The starting design is a 63-residue minibinder set against a methyltransferase small domain-containing protein from Candidatus Methanomethylicaceae.

Target: MRIRGLEIRVFDGVYPPSEDTFLLMDAVSGERAARGLELCSGTGAVGLSIASRVGEMVAVDLNPAAATNTLLNYRENGMTAHVVVGDLFSPLHGEFDLILMNPPYLPDGDGAPADLAWSGGASGRLIIDRFISEVGDFMSPGGRAYMLQSSLNGIHESIERAESEGLDAQVVGRRDFEFESLVVIRMIRKA

Starting design: MDKYIVKSKKSDKELTVEKEKLQKMSEEELLKFMEAVYEFLKKEGGEAILETKNGEYPFAVFV

Predicted complex (target, then binder):
Amino acid sequence: MRIRGLEIRVFDGVYPPSEDTFLLMDAVSGERAARGLELCSGTGAVGLSIASRVGEMVAVDLNPAAATNTLLNYRENGMTAHVVVGDLFSPLHGEFDLILMNPPYLPDGDGAPADLAWSGGASGRLIIDRFISEVGDFMSPGGRAYMLQSSLNGIHESIERAESEGLDAQVVGRRDFEFESLVVIRMIRKA
Amino acid sequence: MDKYIVKSKKSDKELTVEKEKLQKMSEEELLKFMEAVYEFLKKEGGEAILETKNGEYPFAVFV
Repeated sequence: MRIRGLEIRVFDGVYPPSEDTFLLMDAVSGERAARGLELCSGTGAVGLSIASRVGEMVAVDLNPAAATNTLLNYRENGMTAHVVVGDLFSPLHGEFDLILMNPPYLPDGDGAPADLAWSGGASGRLIIDRFISEVGDFMSPGGRAYMLQSSLNGIHESIERAESEGLDAQVVGRRDFEFESLVVIRMIRKA
Repeated sequence: MDKYIVKSKKSDKELTVEKEKLQKMSEEELLKFMEAVYEFLKKEGGEAILETKNGEYPFAVFV
């Protein structure tokens, strides 16, 4: 499929570019970085949308199909990224100037999660809280992190948790829908 | 010869691929490789390293 001038393939079982994807793309459209990171990359569409302005892009997804999907989408668009199968920051070292995160939602709404879907779905917090607790350790001194979330996951709680971790957090993007809002929260490490 | 290396946290096992070879894999080969990495990490734990002619740089990597 073609999205904003990009050729994007969507593999079976990989989350397709949607309104959350587009909101995060918009929020980061002005960014430049020497070293960038996209966690939970899926198709890789967000990172790919800014890849020409990022010197070295790293993309991470725990799902090997998604990791493959990301790598092939970069290749299809004449871009490169280092693509990693891994759980958030766990396989990574070093610091990044730009960090992107659109956490996975519950794959199903029936309340029978195989992994973290119940606790993530019920509160929506498990992946969000892990990201907020760890991201500061991977940010360079001028670094910025952008996280997408729903209002259903608790926007004020995310801001409070980020501040408790020594991060300044601001909502920098928003889309309102009938039953929820989507927001992009930008986080910077306090000096 | 740059290499991506996934090192076990539990043993001396590792999984290695040359960077150039990974870049040339077909879609089918890449999916099989990425599934092998996932199964390795599930069983062994691990962290990823890029080994270059100038040394090893710990991060996880596949292009």

The binder's second helix lays Leu30, Leu31, Met34, Val37 and Tyr38 across a largely hydrophobic target surface that includes Pro64, Thr68, Leu71 and Val85. Binder Glu27 forms a salt bridge with target Arg9, while the binder's tail reaches target His82 and Pro91. All structures here are modelled, and every binding outcome is a prediction drawn from them, not a measurement.

## Step 1: Met34Lys/Ala48Leu/Phe59Leu/Phe62Tyr

This variant is a poorer predicted binder than the start, which remains the baseline. It cannot be placed reliably on the target. Binder Met34 had rested on target Pro64 and Val85, so burying a charge there is a plausible cost.

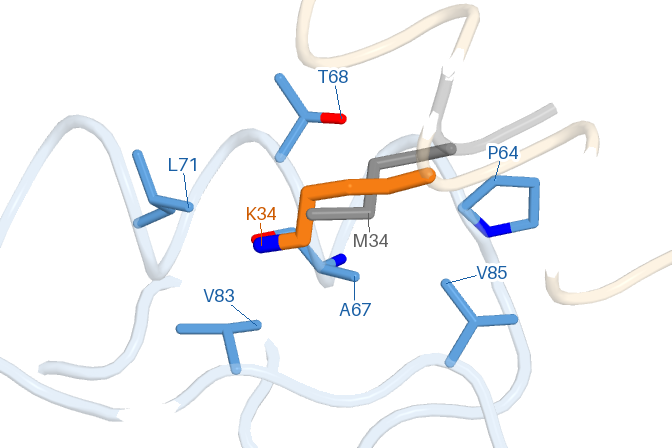
Met34Lys overlaid on the earlier pose near target Pro64 and Val85, with the old side chain gray, the new one orange and target residues blue. These views use one predicted model apiece and draw its polar contacts as dashes; the text follows the consensus of the predictions, so the two can differ.

## Step 2: Met34Phe/Ala60Pro

The modelled interface improves, and the pair becomes the baseline. Binder Phe34 keeps methionine's contacts and adds target Ala67, Thr68, Leu71 and Val83, suggesting that a flat ring fills this patch better. Binder Pro60 leaves target Pro91 for Val58, Phe96 and a backbone hydrogen bond to Arg35. Either substitution could contribute.

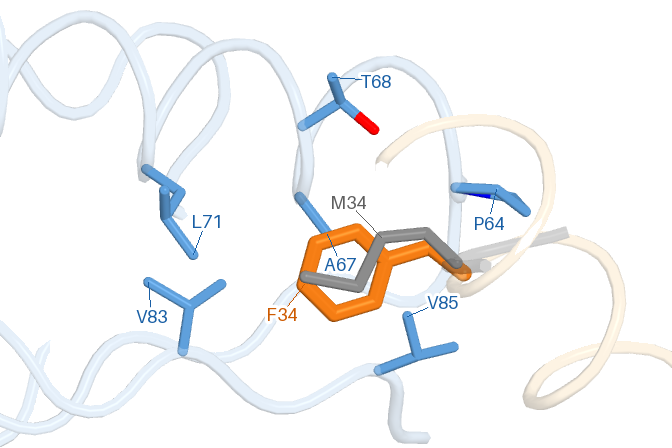
Met34Phe among target Pro64, Ala67, Thr68, Leu71, Val83 and Val85.

## Step 3: Leu31Ser/Phe34Trp/Glu47Phe

These come out far behind in the prediction and are dropped. No dependable pose emerges, so explanations are tentative. Tryptophan may overfill the patch, serine offers little to target Pro64 and Ala65, and phenylalanine cannot reproduce binder Glu47's hydrogen bond to target His93.

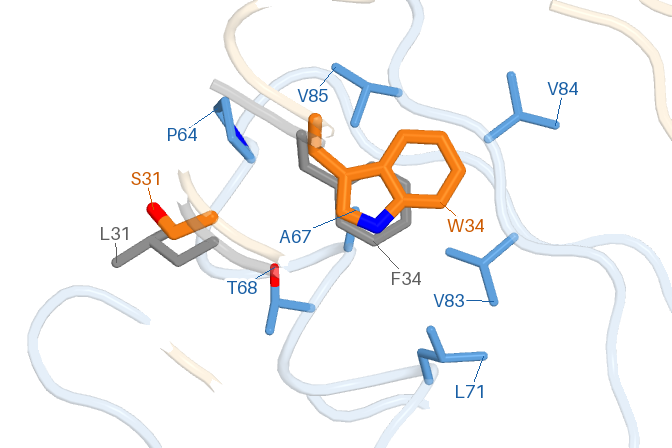
Phe34Trp and Leu31Ser near target Pro64, Thr68 and Val85.

## Step 4: Val6Tyr/Glu35Leu/Pro58Phe/Val61Ile

The variant outperforms the baseline in silico and replaces it. Binder Tyr6 lies against target Val84 and hydrogen-bonds to the Val85 backbone, which the shorter valine did not reach. Binder Leu35 gives target Pro64 a nonpolar neighbour. Binder Phe58 lets go of target His93 and Ile61 only grazes it, so Tyr6 is the likeliest contributor.

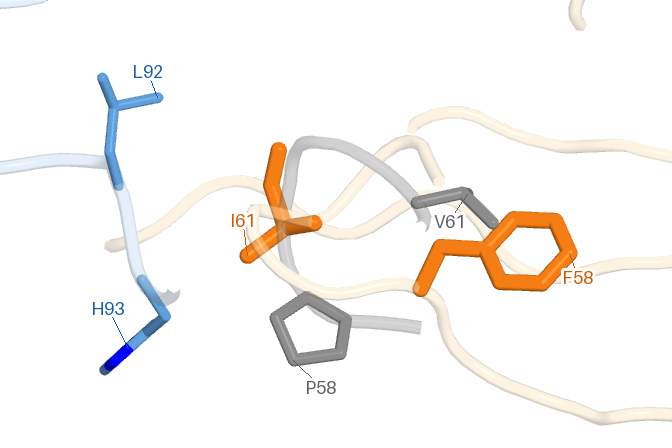
Val61Ile and Pro58Phe near target Leu92 and His93, with the old binder overlaid on the new pose.

## Step 5: Phe34Leu/Leu35Glu

The pair is predicted to be strongly deleterious, and the baseline stands. Binder Leu34 falls short of target Leu71 and Val83, while Glu35 still touches target Pro64. An earlier baseline accommodated Glu35, so the smaller side chain at 34 is the stronger suspect.

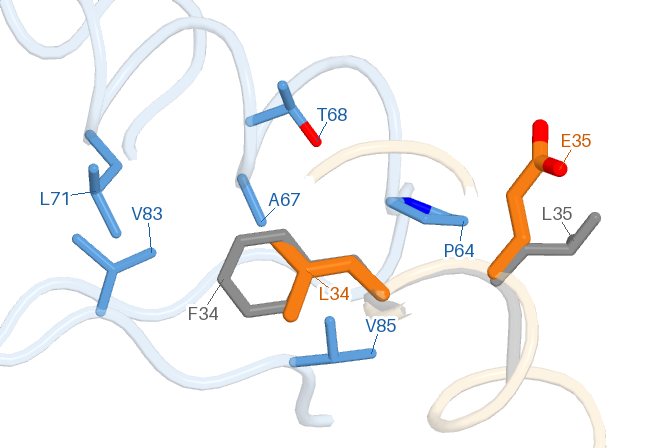
Phe34Leu and Leu35Glu beside target Pro64, Leu71 and Val83.

## Step 6: Gly46Ala/Leu50Tyr/Phe62Lys

These come out ahead in the prediction and are kept. Binder Tyr50 settles against target His82, which leucine only brushed, perhaps because a ring offers a broader face. Binder Ala46 stays marginal and Lys62 makes no lasting contact. Elsewhere, binder Lys9 gains a hydrogen bond to the target Ser90 backbone.

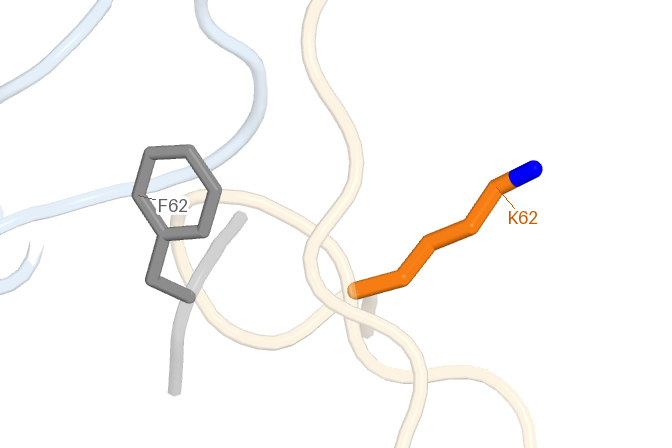
Phe62Lys, with the old binder overlaid on the new pose and no target residue close enough to draw.

## Step 7: Asp2Glu/Leu41Val/Lys42Glu

This is a better predicted binder and the new baseline. The contacts do not explain why: binder Val41 pulls back from target Val85, Glu42 only skims target Leu62, and Glu2 stays off the interface.

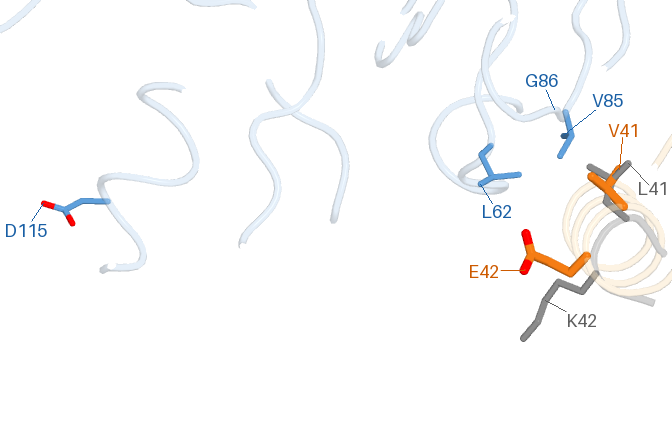
Leu41Val and Lys42Glu near target Leu62, Val85, Gly86 and Asp115.

## Step 8: Leu22Phe/Glu27Tyr/Ala48Met

The modelled interface deteriorates sharply, so none is retained. Binder Tyr27 touches target Phe11, Thr68 and Leu72 but forfeits the Arg9 salt bridge, which nonpolar contact may not replace. Binder Phe22 loses a backbone hydrogen bond to target Arg75, while Met48 keeps alanine's contacts.

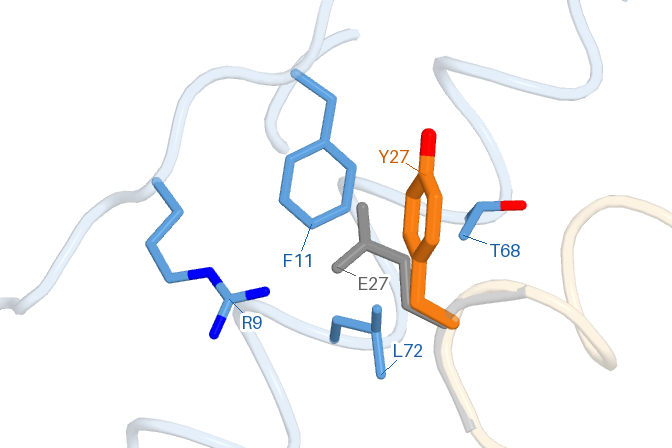
Glu27Tyr beside target Arg9, Phe11, Thr68 and Leu72.

## Step 9: Ala46Tyr/Pro60Met/Val63Gln

The variant underperforms badly in silico and is discarded. Binder Pro60 had nestled against target Arg35, Gly94, Glu95 and Phe96, whereas Met60 makes only a backbone hydrogen bond to His93. Proline's rigidity may hold the tail in place. Binder Tyr46 gains contacts with target Val85 and Pro91, apparently too little to compensate, and Gln63 stays clear.

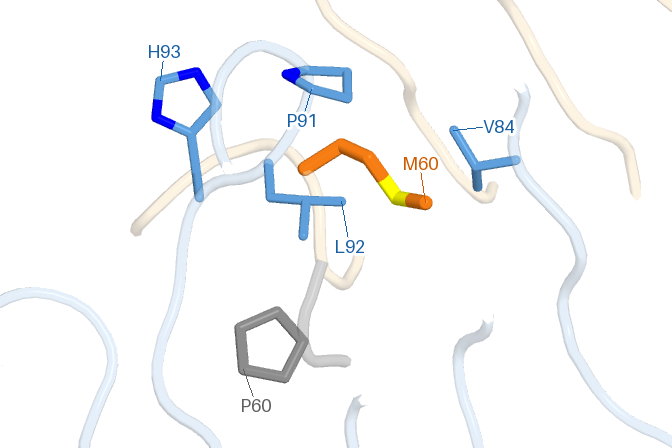
Pro60Met near target Val84, Pro91, Leu92 and His93, with the old binder overlaid on the new pose.

## Step 10: Lys19Arg/Val37Ile/Phe59Arg/Val63Leu

This set comes out behind in the prediction, leaving the baseline unchanged. Binder Phe59 had covered target Val58, His82 and Val84, with backbone hydrogen bonds to His93 and Gly94. Arg59 holds none of these, probably because a charged side chain suits that surface poorly. The other substitutions change little locally.

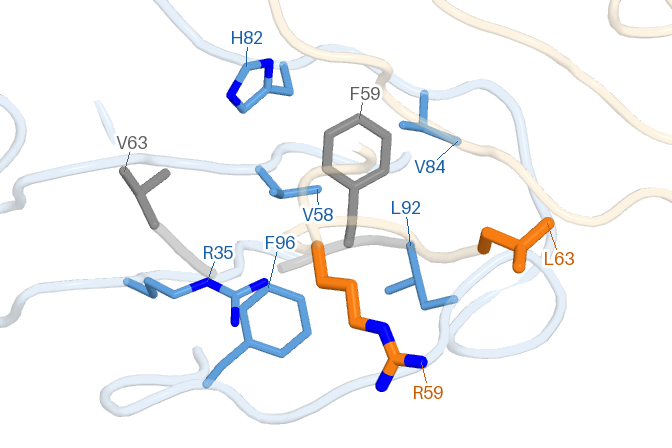
Phe59Arg and Val63Leu near target Val58, His82, Val84 and Phe96.

## Step 11: Leu22His/Leu35Asn/Ala46Gly/Phe59Ala

A much poorer predicted binder results, and it is set aside. Binder Ala59 loses the ring's contacts, suggesting that this position needs bulk as well as hydrophobicity. Binder His22 also loosens from target Leu71 and Arg75, while Asn35 and Gly46 keep their predecessors' contacts.

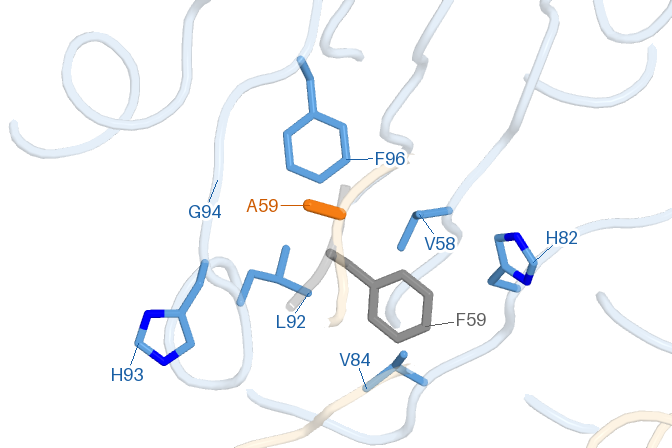
Phe59Ala near target Val58, His82, Val84 and His93.

## Step 12: Met25Asp/Lys62Tyr

The pair is predicted to be roughly neutral and is not adopted. Binder residue 25 hydrogen-bonds to target Arg75 through its backbone, which aspartate does too. Binder Tyr62 gives up only a faint touch on target Arg35, though Phe59 and Pro60 also shed some contact.

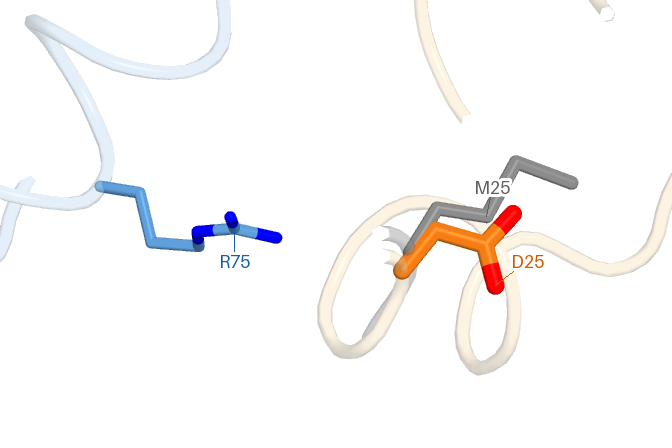
Met25Asp beside target Arg75.

## Step 13: Lys7Arg/Asp12Gly/Lys32Glu/Lys53Glu

These are predicted to be beneficial and join the baseline. None touches the target steadily, although binder Ile61 gains a backbone hydrogen bond to target Glu56. An indirect effect of charge or fold is possible, but the contacts leave the cause open.

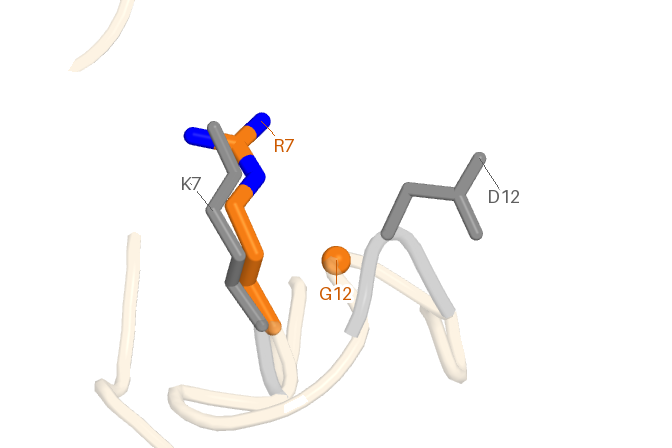
Lys7Arg and Asp12Gly, with no target residue close enough to draw.

## Step 14: Tyr6Arg/Glu27Lys/Ala46Asp/Ala48Val

The variant falls far behind in the prediction and is dropped. Its placement is uncertain. Binder Lys27 would probably repel target Arg9, and Arg6 removes the ring that lay on target Val84. The substitutions at 46 and 48 could also disturb the binder strand beside target Pro91.

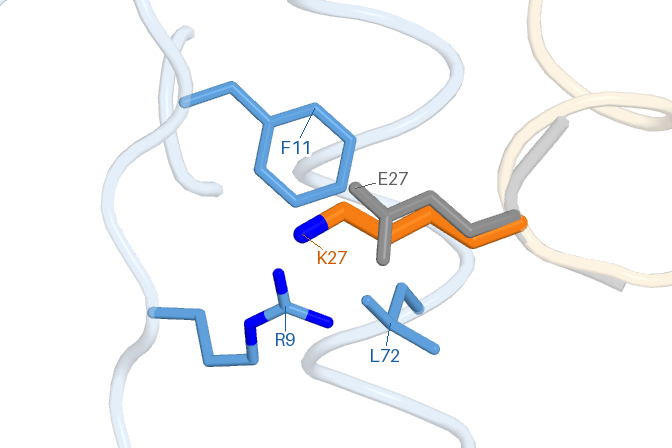
Glu27Lys overlaid on the earlier pose near target Arg9, Phe11 and Leu72.

## Step 15: Glu27Gln/Pro60Lys/Lys62Glu

In silico this set underperforms by a wide margin, and the baseline holds. Binder Gln27 reduces the salt bridge with target Arg9 to a hydrogen bond. Binder Lys60 abandons proline's contacts, and Glu62 moves from target Arg35 and Glu56 to Leu92 and His93. Both the lost charge pair and the shifted tail may matter.

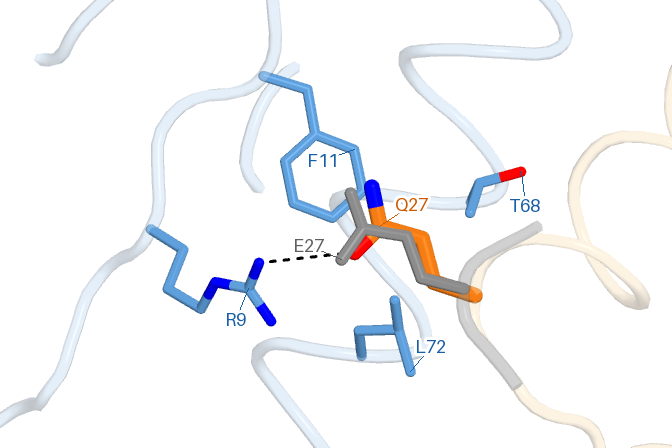
Glu27Gln beside target Arg9, Phe11, Thr68 and Leu72.

## The resulting design

The best design is the step 13 baseline, carrying the substitutions from steps 2, 4, 6, 7 and 13. It is a far better predicted binder than the start, with a confidently modelled interface.

Final design: MEKYIYRSKKSGKELTVEKEKLQKMSEEELLEFFLAVYEFVEKEGAEAIYETENGEYFFPIKV

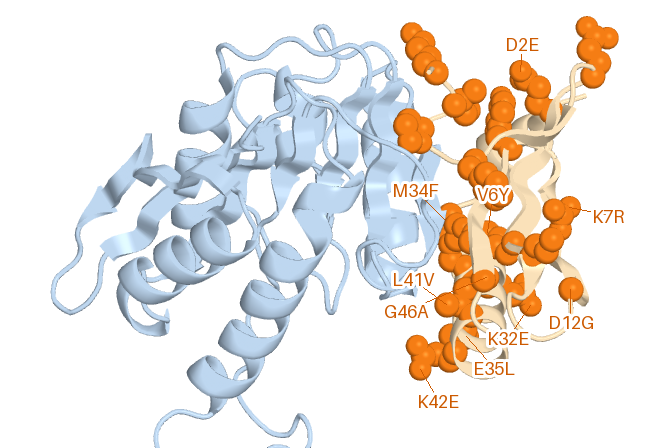
The final complex, with the target pale blue, the binder pale orange and side chains that differ from the start as orange spheres.

Since substitutions came in groups, preferences at single positions remain inferences. The predictions favor phenylalanine at binder position 34, flanked by nonpolar helix residues, over the target patch running from Pro64 to Val85. They favor glutamate at 27 facing target Arg9, and leucine at 22 against target Leu71. Along the target strand bearing His82 and Val84, they favor aromatic rings at binder positions 6, 50 and 59, followed by proline at 60 against target Phe96.

Designs fare worse in the predictions when position 34 takes a charged, smaller or larger side chain than phenylalanine, when 27 loses its negative charge, or when Phe59 or Pro60 is replaced.